# Replacements in a minibinder against a bacterial BON domain-containing protein

The starting design is a 75-residue minibinder that lays its fourth strand alongside a strand of its target, a bacterial BON domain-containing protein. All structures and changes in binding are computed predictions, unconfirmed by experiment.

Target: MPTTYAAAAETGQPTYLAELLLQDAQDVADRTVTVSSTEWSAHPVKVEVEREGVVLALYGKVELEEQRKVLQEALLKMPGVIDVKNFLVAEDTILNAVNASIEKLRAAGKLEGAKDITALVENYIVSLYGETPTSAMKYALEREIVGIPGVRVVINHIGLDENIPGNLGRTNNKIGK

Starting design: SSNRKKLMEFDGYEFYKEDDLLVIVHKDDDYGISAKRDAFDDLSEFIRYLMPRLDSDDLEELEEVLRELYEKFFQ

Binder Gly32, Ser34 and Lys36 form backbone hydrogen bonds with target Asn156, Val154 and Arg152, respectively. Binder Glu18 and Leu21 meet the target helix around Arg143, while binder Phe40 and Tyr49 cover target Val153. Each mutant is built on, and compared with, the best design so far, the incumbent.

## The paired strand and its flanks

The first mutant combines p.Gly32Ile, p.Ile33Phe, p.Ser34Asn and p.Asp41Glu. Gly32 and Ser34 pair with the target strand, Ser34 also hydrogen-bonds to target Glu142, Ile33 grazes the surface, and Asp41 makes no lasting contact. It ranks far lower. No reliable pose emerges, so contacts cannot explain the loss.

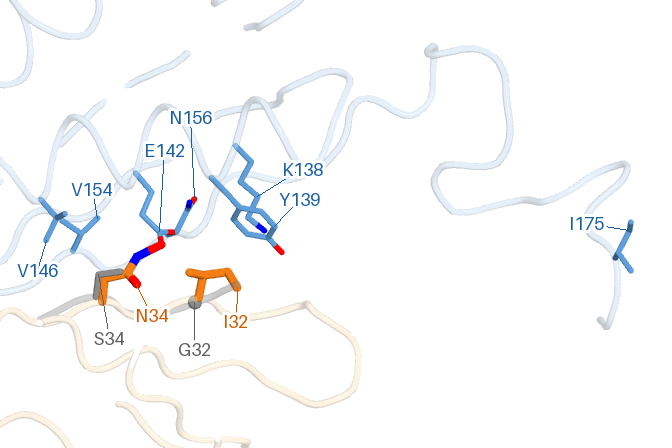
Replacements p.Ser34Asn and p.Gly32Ile near target Glu142, Val154 and Asn156, with old side chains gray, new ones orange and target residues blue. Each close-up shows one of several predicted models, with close polar atoms joined by dashes; the text goes by what most predictions agree on, which may be fewer bonds.

Next, p.Ser34Lys and p.Ala35Phe alter that serine and an alanine that brushes target Arg152 and Val153. The modelled interaction gets much weaker. The binder sits elsewhere, with Lys34 against target Gly53 and Ile82 and Phe35 against target Pro79 and Gly80, perhaps because the original site cannot fit both.

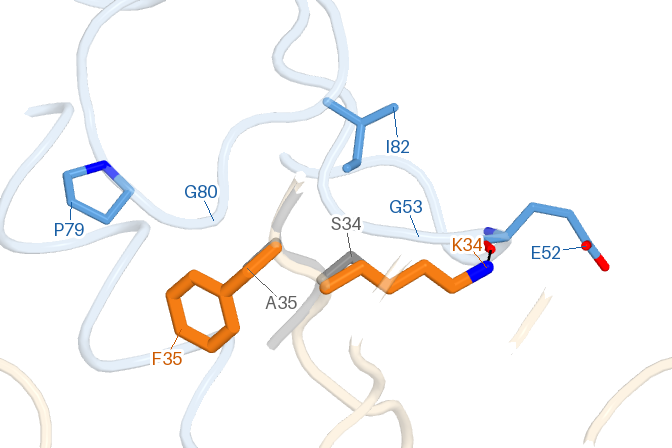
Replacements p.Ser34Lys and p.Ala35Phe near target Gly53, Pro79 and Ile82, with the old binder overlaid on the new pose.

With p.Leu21Trp, p.Ile33Met and p.Ala35Pro, the leucine resting on target Arg143 and Val146 changes alongside two lightly engaged strand residues. This mutant is far inferior by the score. It lacks a dependable pose; proline, having no amide hydrogen, may disrupt the binder's sheet.

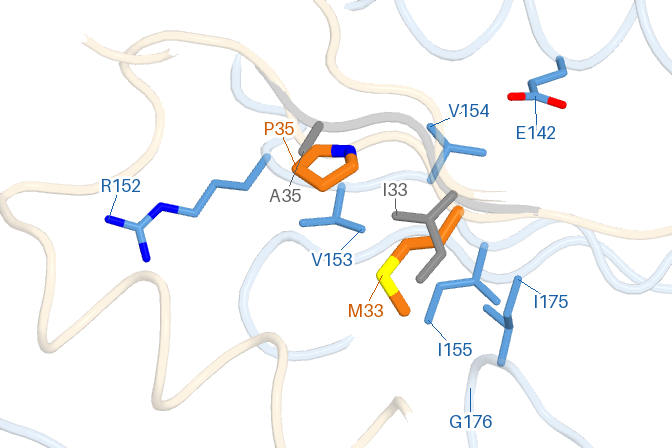
Replacements p.Ile33Met and p.Ala35Pro beside target Arg152 to Ile155.

Another mutant carries p.Glu18Trp, p.Ser34Arg, p.Tyr49Val and p.Arg53Gln. On the target, Glu18 bonds to Tyr139 and Arg143, Ser34 to Glu142, Tyr49 covers Ile125 and Val153, and Arg53 grazes Ile155. It ranks about level and is not retained. Arg34 keeps the strand pairing and forms a salt bridge with target Glu142, while Gln53 hydrogen-bonds to target His157. These gains may offset the lost Glu18 contacts and Arg34's proximity to the like charge of target Arg143.

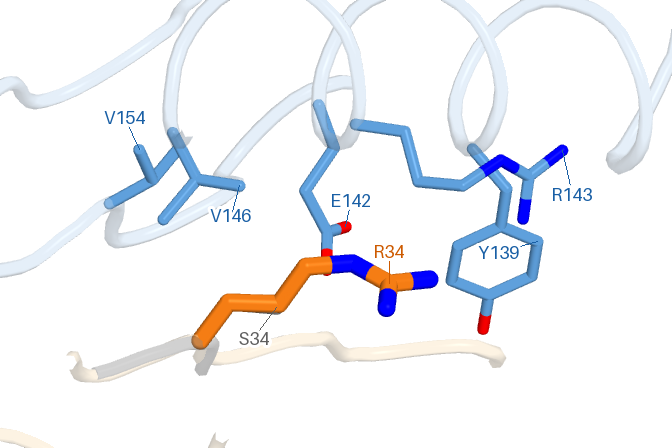
Replacement p.Ser34Arg with target Glu142, Arg143 and Val146.

The pair p.Gly32Ser and p.Arg53Asn replaces the glycine bonded to target Asn156 and the arginine skimming target Ile155. It is predicted to strengthen binding and becomes the incumbent. In a shifted pose, Ser32 adds a hydrogen bond to target Glu142, Asn53 rests on target Ile155, and binder Glu45 gains a salt bridge with target Arg152. A small hydroxyl group plausibly suits the target carboxylate, though either replacement could be responsible.

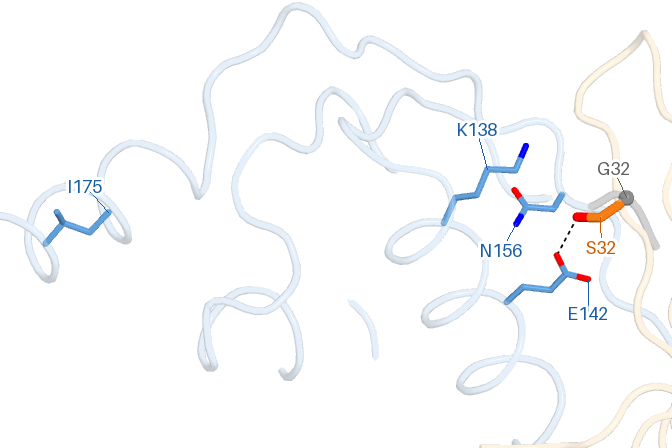
Replacement p.Gly32Ser with target Glu142 and Asn156.

In p.Glu18Asn, p.Asp19Thr, p.Ile33Val and p.Tyr49Phe, the outgoing acids pair with target Arg143, Ile33 touches target Ile155, and Tyr49 hydrogen-bonds to target Lys61, Asn123 and Arg152. Predicted binding is essentially unchanged, and the incumbent stays. Those salt bridges and hydrogen bonds vanish, while Val33 still meets target Ile155 and Phe49 covers target Ile125, Val153 and Ile155. Nonpolar packing may compensate.

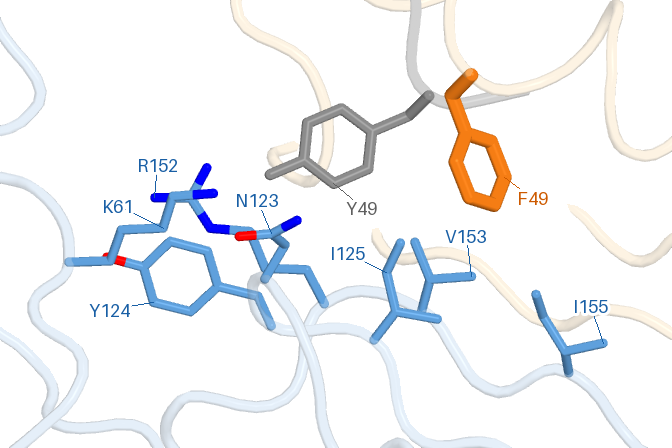
Replacement p.Tyr49Phe among target Asn123, Ile125, Val153 and Ile155.

Replacements p.Ser34Thr and p.Ala35Leu enlarge the serine bonded to target Glu142 and its loosely engaged neighbour. The mutant ranks lower. Thr34 keeps a hydrogen bond to that glutamate and Leu35 reaches target Val153, but binder Val23 and Asn53 leave target Tyr139 and Ile155. Extra bulk may hinder close seating.

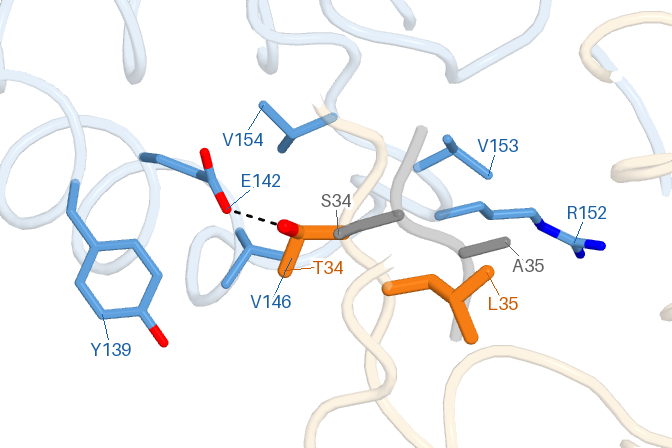
Replacements p.Ser34Thr and p.Ala35Leu near target Glu142, Val146 and Val153.

The next set is p.Ser2Gln, p.Leu21Met, p.Ser32Asp and p.Glu45Asn. Ser2 has no stable partner, while Leu21, Ser32 and Glu45 engage target Val146, Glu142 and Arg152, respectively. The modelled interaction weakens greatly. Met21 preserves the packing, but the pose shifts, Asn45 loses the salt bridge, and Asp32 trades target Glu142 for Lys138 and Tyr139. Repulsion from that glutamate may contribute.

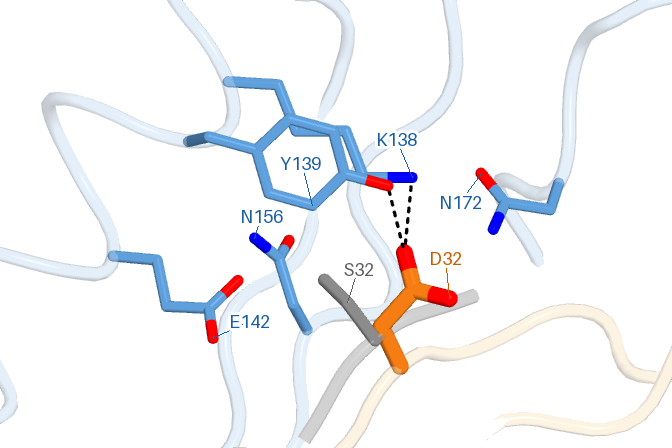
Replacement p.Ser32Asp with target Lys138, Tyr139 and Glu142.

## The strand entrance and the binder helix

In p.Val25Ile, p.Asp30Glu and p.Tyr31Leu, the original valine makes no steady contact, the aspartate forms a salt bridge with target Lys138, and the tyrosine grazes target His157. Superior by the score, this mutant becomes the incumbent. Glu30 hydrogen-bonds to the backbone of target Leu160, Leu31 settles on target His157, and Ile25 brushes target Tyr139. Longer reach and closer packing may outweigh the salt bridges lost at binder positions 30 and 45.

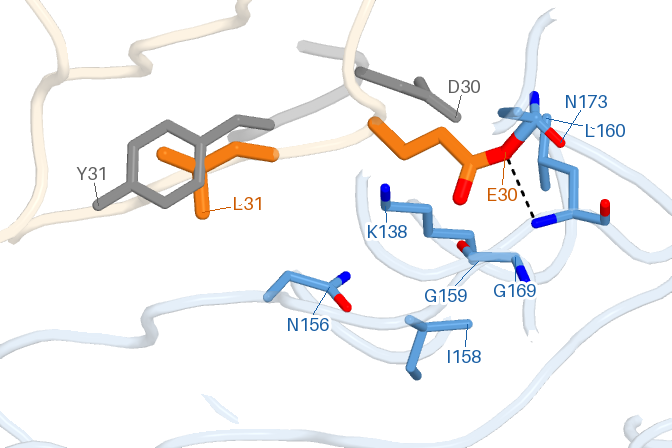
Replacements p.Asp30Glu and p.Tyr31Leu near target Lys138, Asn156 and Leu160.

Among p.His26Asn, p.Asp41Lys, p.Phe46Met and p.Tyr49Ile, only the last removes a firmly engaged residue, which touches target Glu39, Asn123 and Ile125. The modelled interaction gets stronger, and all four are carried forward. Ile49 keeps only target Ile125, the other three have no stable partner, and binder Glu18 gains packing against target Tyr139. These contacts do not clearly explain the improvement.

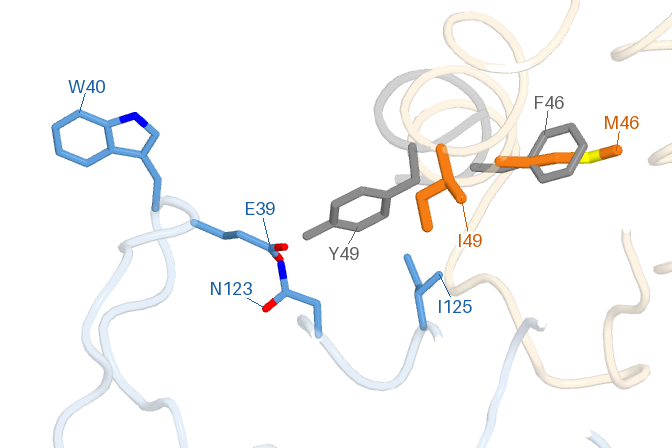
Replacements p.Tyr49Ile and p.Phe46Met with target Glu39, Trp40, Asn123 and Ile125.

Replacements p.Arg4Lys, p.Leu31Thr and p.Ser34Val change residues that, respectively, graze target Tyr139, lie against target His157 and bond to target Glu142. They are predicted to weaken binding. Val34 keeps the strand pairing but loses the bonds to that glutamate, Thr31 makes only faint contact, and Lys4 makes none that lasts. These losses, with a shifted pose, probably contribute.

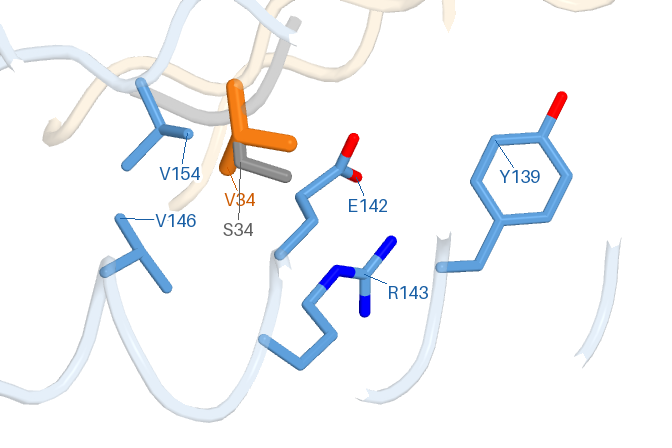
Replacement p.Ser34Val with target Glu142, Val146 and Val154.

## The acidic rim of the binder

The pair p.Glu30Asp and p.Glu45Arg alters one glutamate now resting on target Lys174 and another skimming target Arg152. It ranks lower. The pose shifts, with the Asp30 backbone bonded to target Lys138 and Arg45 against target Trp40. Binder Phe40 and Asn53 lose target Val153 and Ile155, a likely cost.

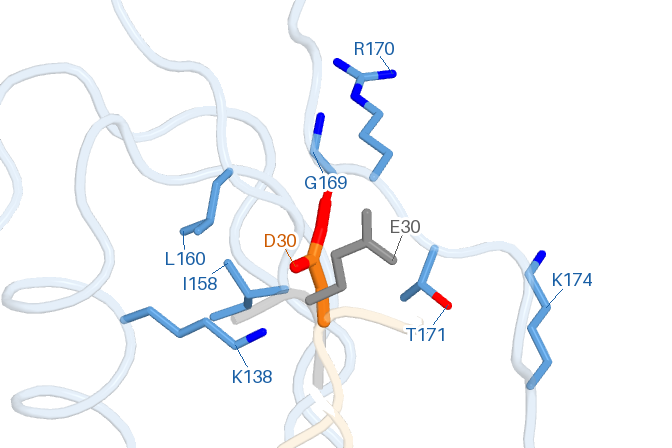
Replacement p.Glu30Asp near target Lys138, Leu160 and Lys174.

Then p.Tyr13Ile, at a position without lasting target contact, accompanies p.Glu30Asp, again replacing the partner of target Lys174. The result is far inferior by the score. Asp30 bonds as before and the same packing disappears, although binder Asp38 and Asp42 gain bonds to target Arg152. Contacts leave the larger drop unexplained; Tyr13 may support the binder's fold.

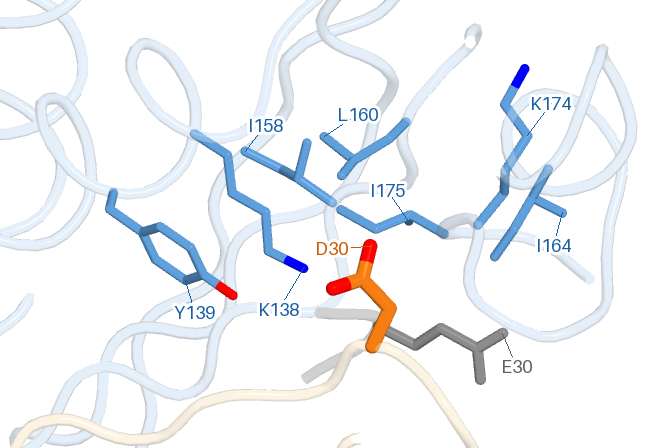
Replacement p.Glu30Asp with target Lys138, Tyr139 and Lys174.

With p.Glu18Tyr and p.Asp29Tyr, the outgoing glutamate engages target Tyr139 and Arg143, and the aspartate target Ser135 and Lys138. The modelled interaction gets weaker. Tyr18 merely lies against target Arg143, Tyr29 disengages, and binder Asp19, Phe40 and Ile49 lose contacts as the pose shifts. Earlier mutants lose Glu18 without net cost, so losing Asp29 may matter more.

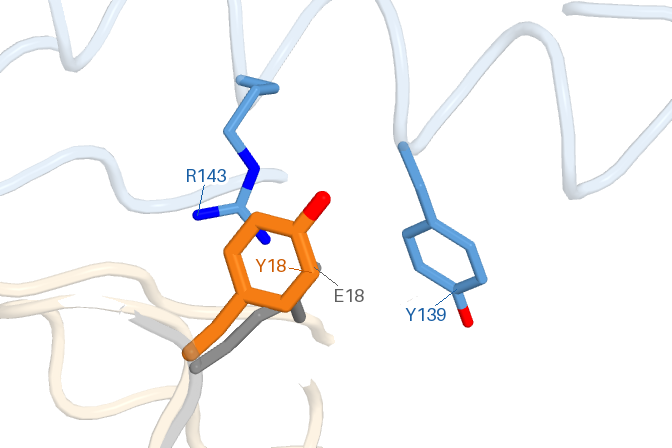
Replacement p.Glu18Tyr with target Tyr139 and Arg143.

Replacements p.Asp19Met, p.Leu21Phe and p.Glu30Gln affect a salt bridge to target Arg143, packing against target Arg143 and Val146, and contact with target Lys174. This mutant ranks lower. Met19 disengages, Phe21 retains only target Val146, and Gln30 hydrogen-bonds to target Lys138 and Leu160. A looser hold on target Arg143 is one possible cause.

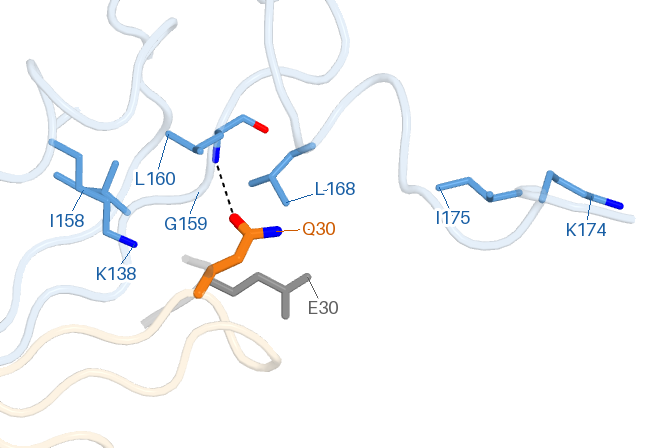
Replacement p.Glu30Gln near target Lys138, Leu160 and Lys174.

## The whole interface

The best design ranks far above the start and carries p.Val25Ile, p.His26Asn, p.Asp30Glu, p.Tyr31Leu, p.Gly32Ser, p.Asp41Lys, p.Phe46Met, p.Tyr49Ile and p.Arg53Asn. Its interface is predicted with confidence.

Final design: SSNRKKLMEFDGYEFYKEDDLLVIINKDDELSISAKRDAFKDLSEMIRILMPNLDSDDLEELEEVLRELYEKFFQ

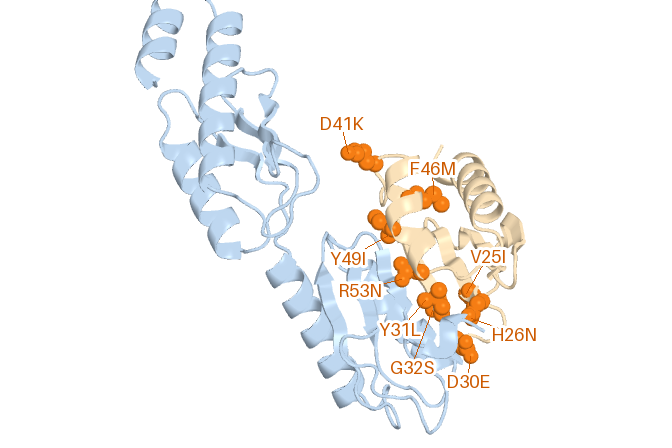
The final complex, with the target pale blue, the binder pale orange and side chains that differ from the start as orange spheres.

Although no replacement is tested alone, the predictions favor a binder strand paired with target Arg152 to Asn156, with serines at binder positions 32 and 34 bonding to target Glu142, a small residue at 35, and Lys36 reaching the target backbone. Around it, they favor binder Leu21, Leu31, Phe40, Ile49 and Asn53 lying against target Val146, His157, Val153, Ile125 and Ile155, respectively. On the binder's rim they favor acids at 18 and 19 facing target Arg143, Asp29 beside target Ser135, and glutamate at 30. They disfavor proline or several enlarged side chains within binder positions 32 to 35, an acid at 32, and β-branched residues at 34.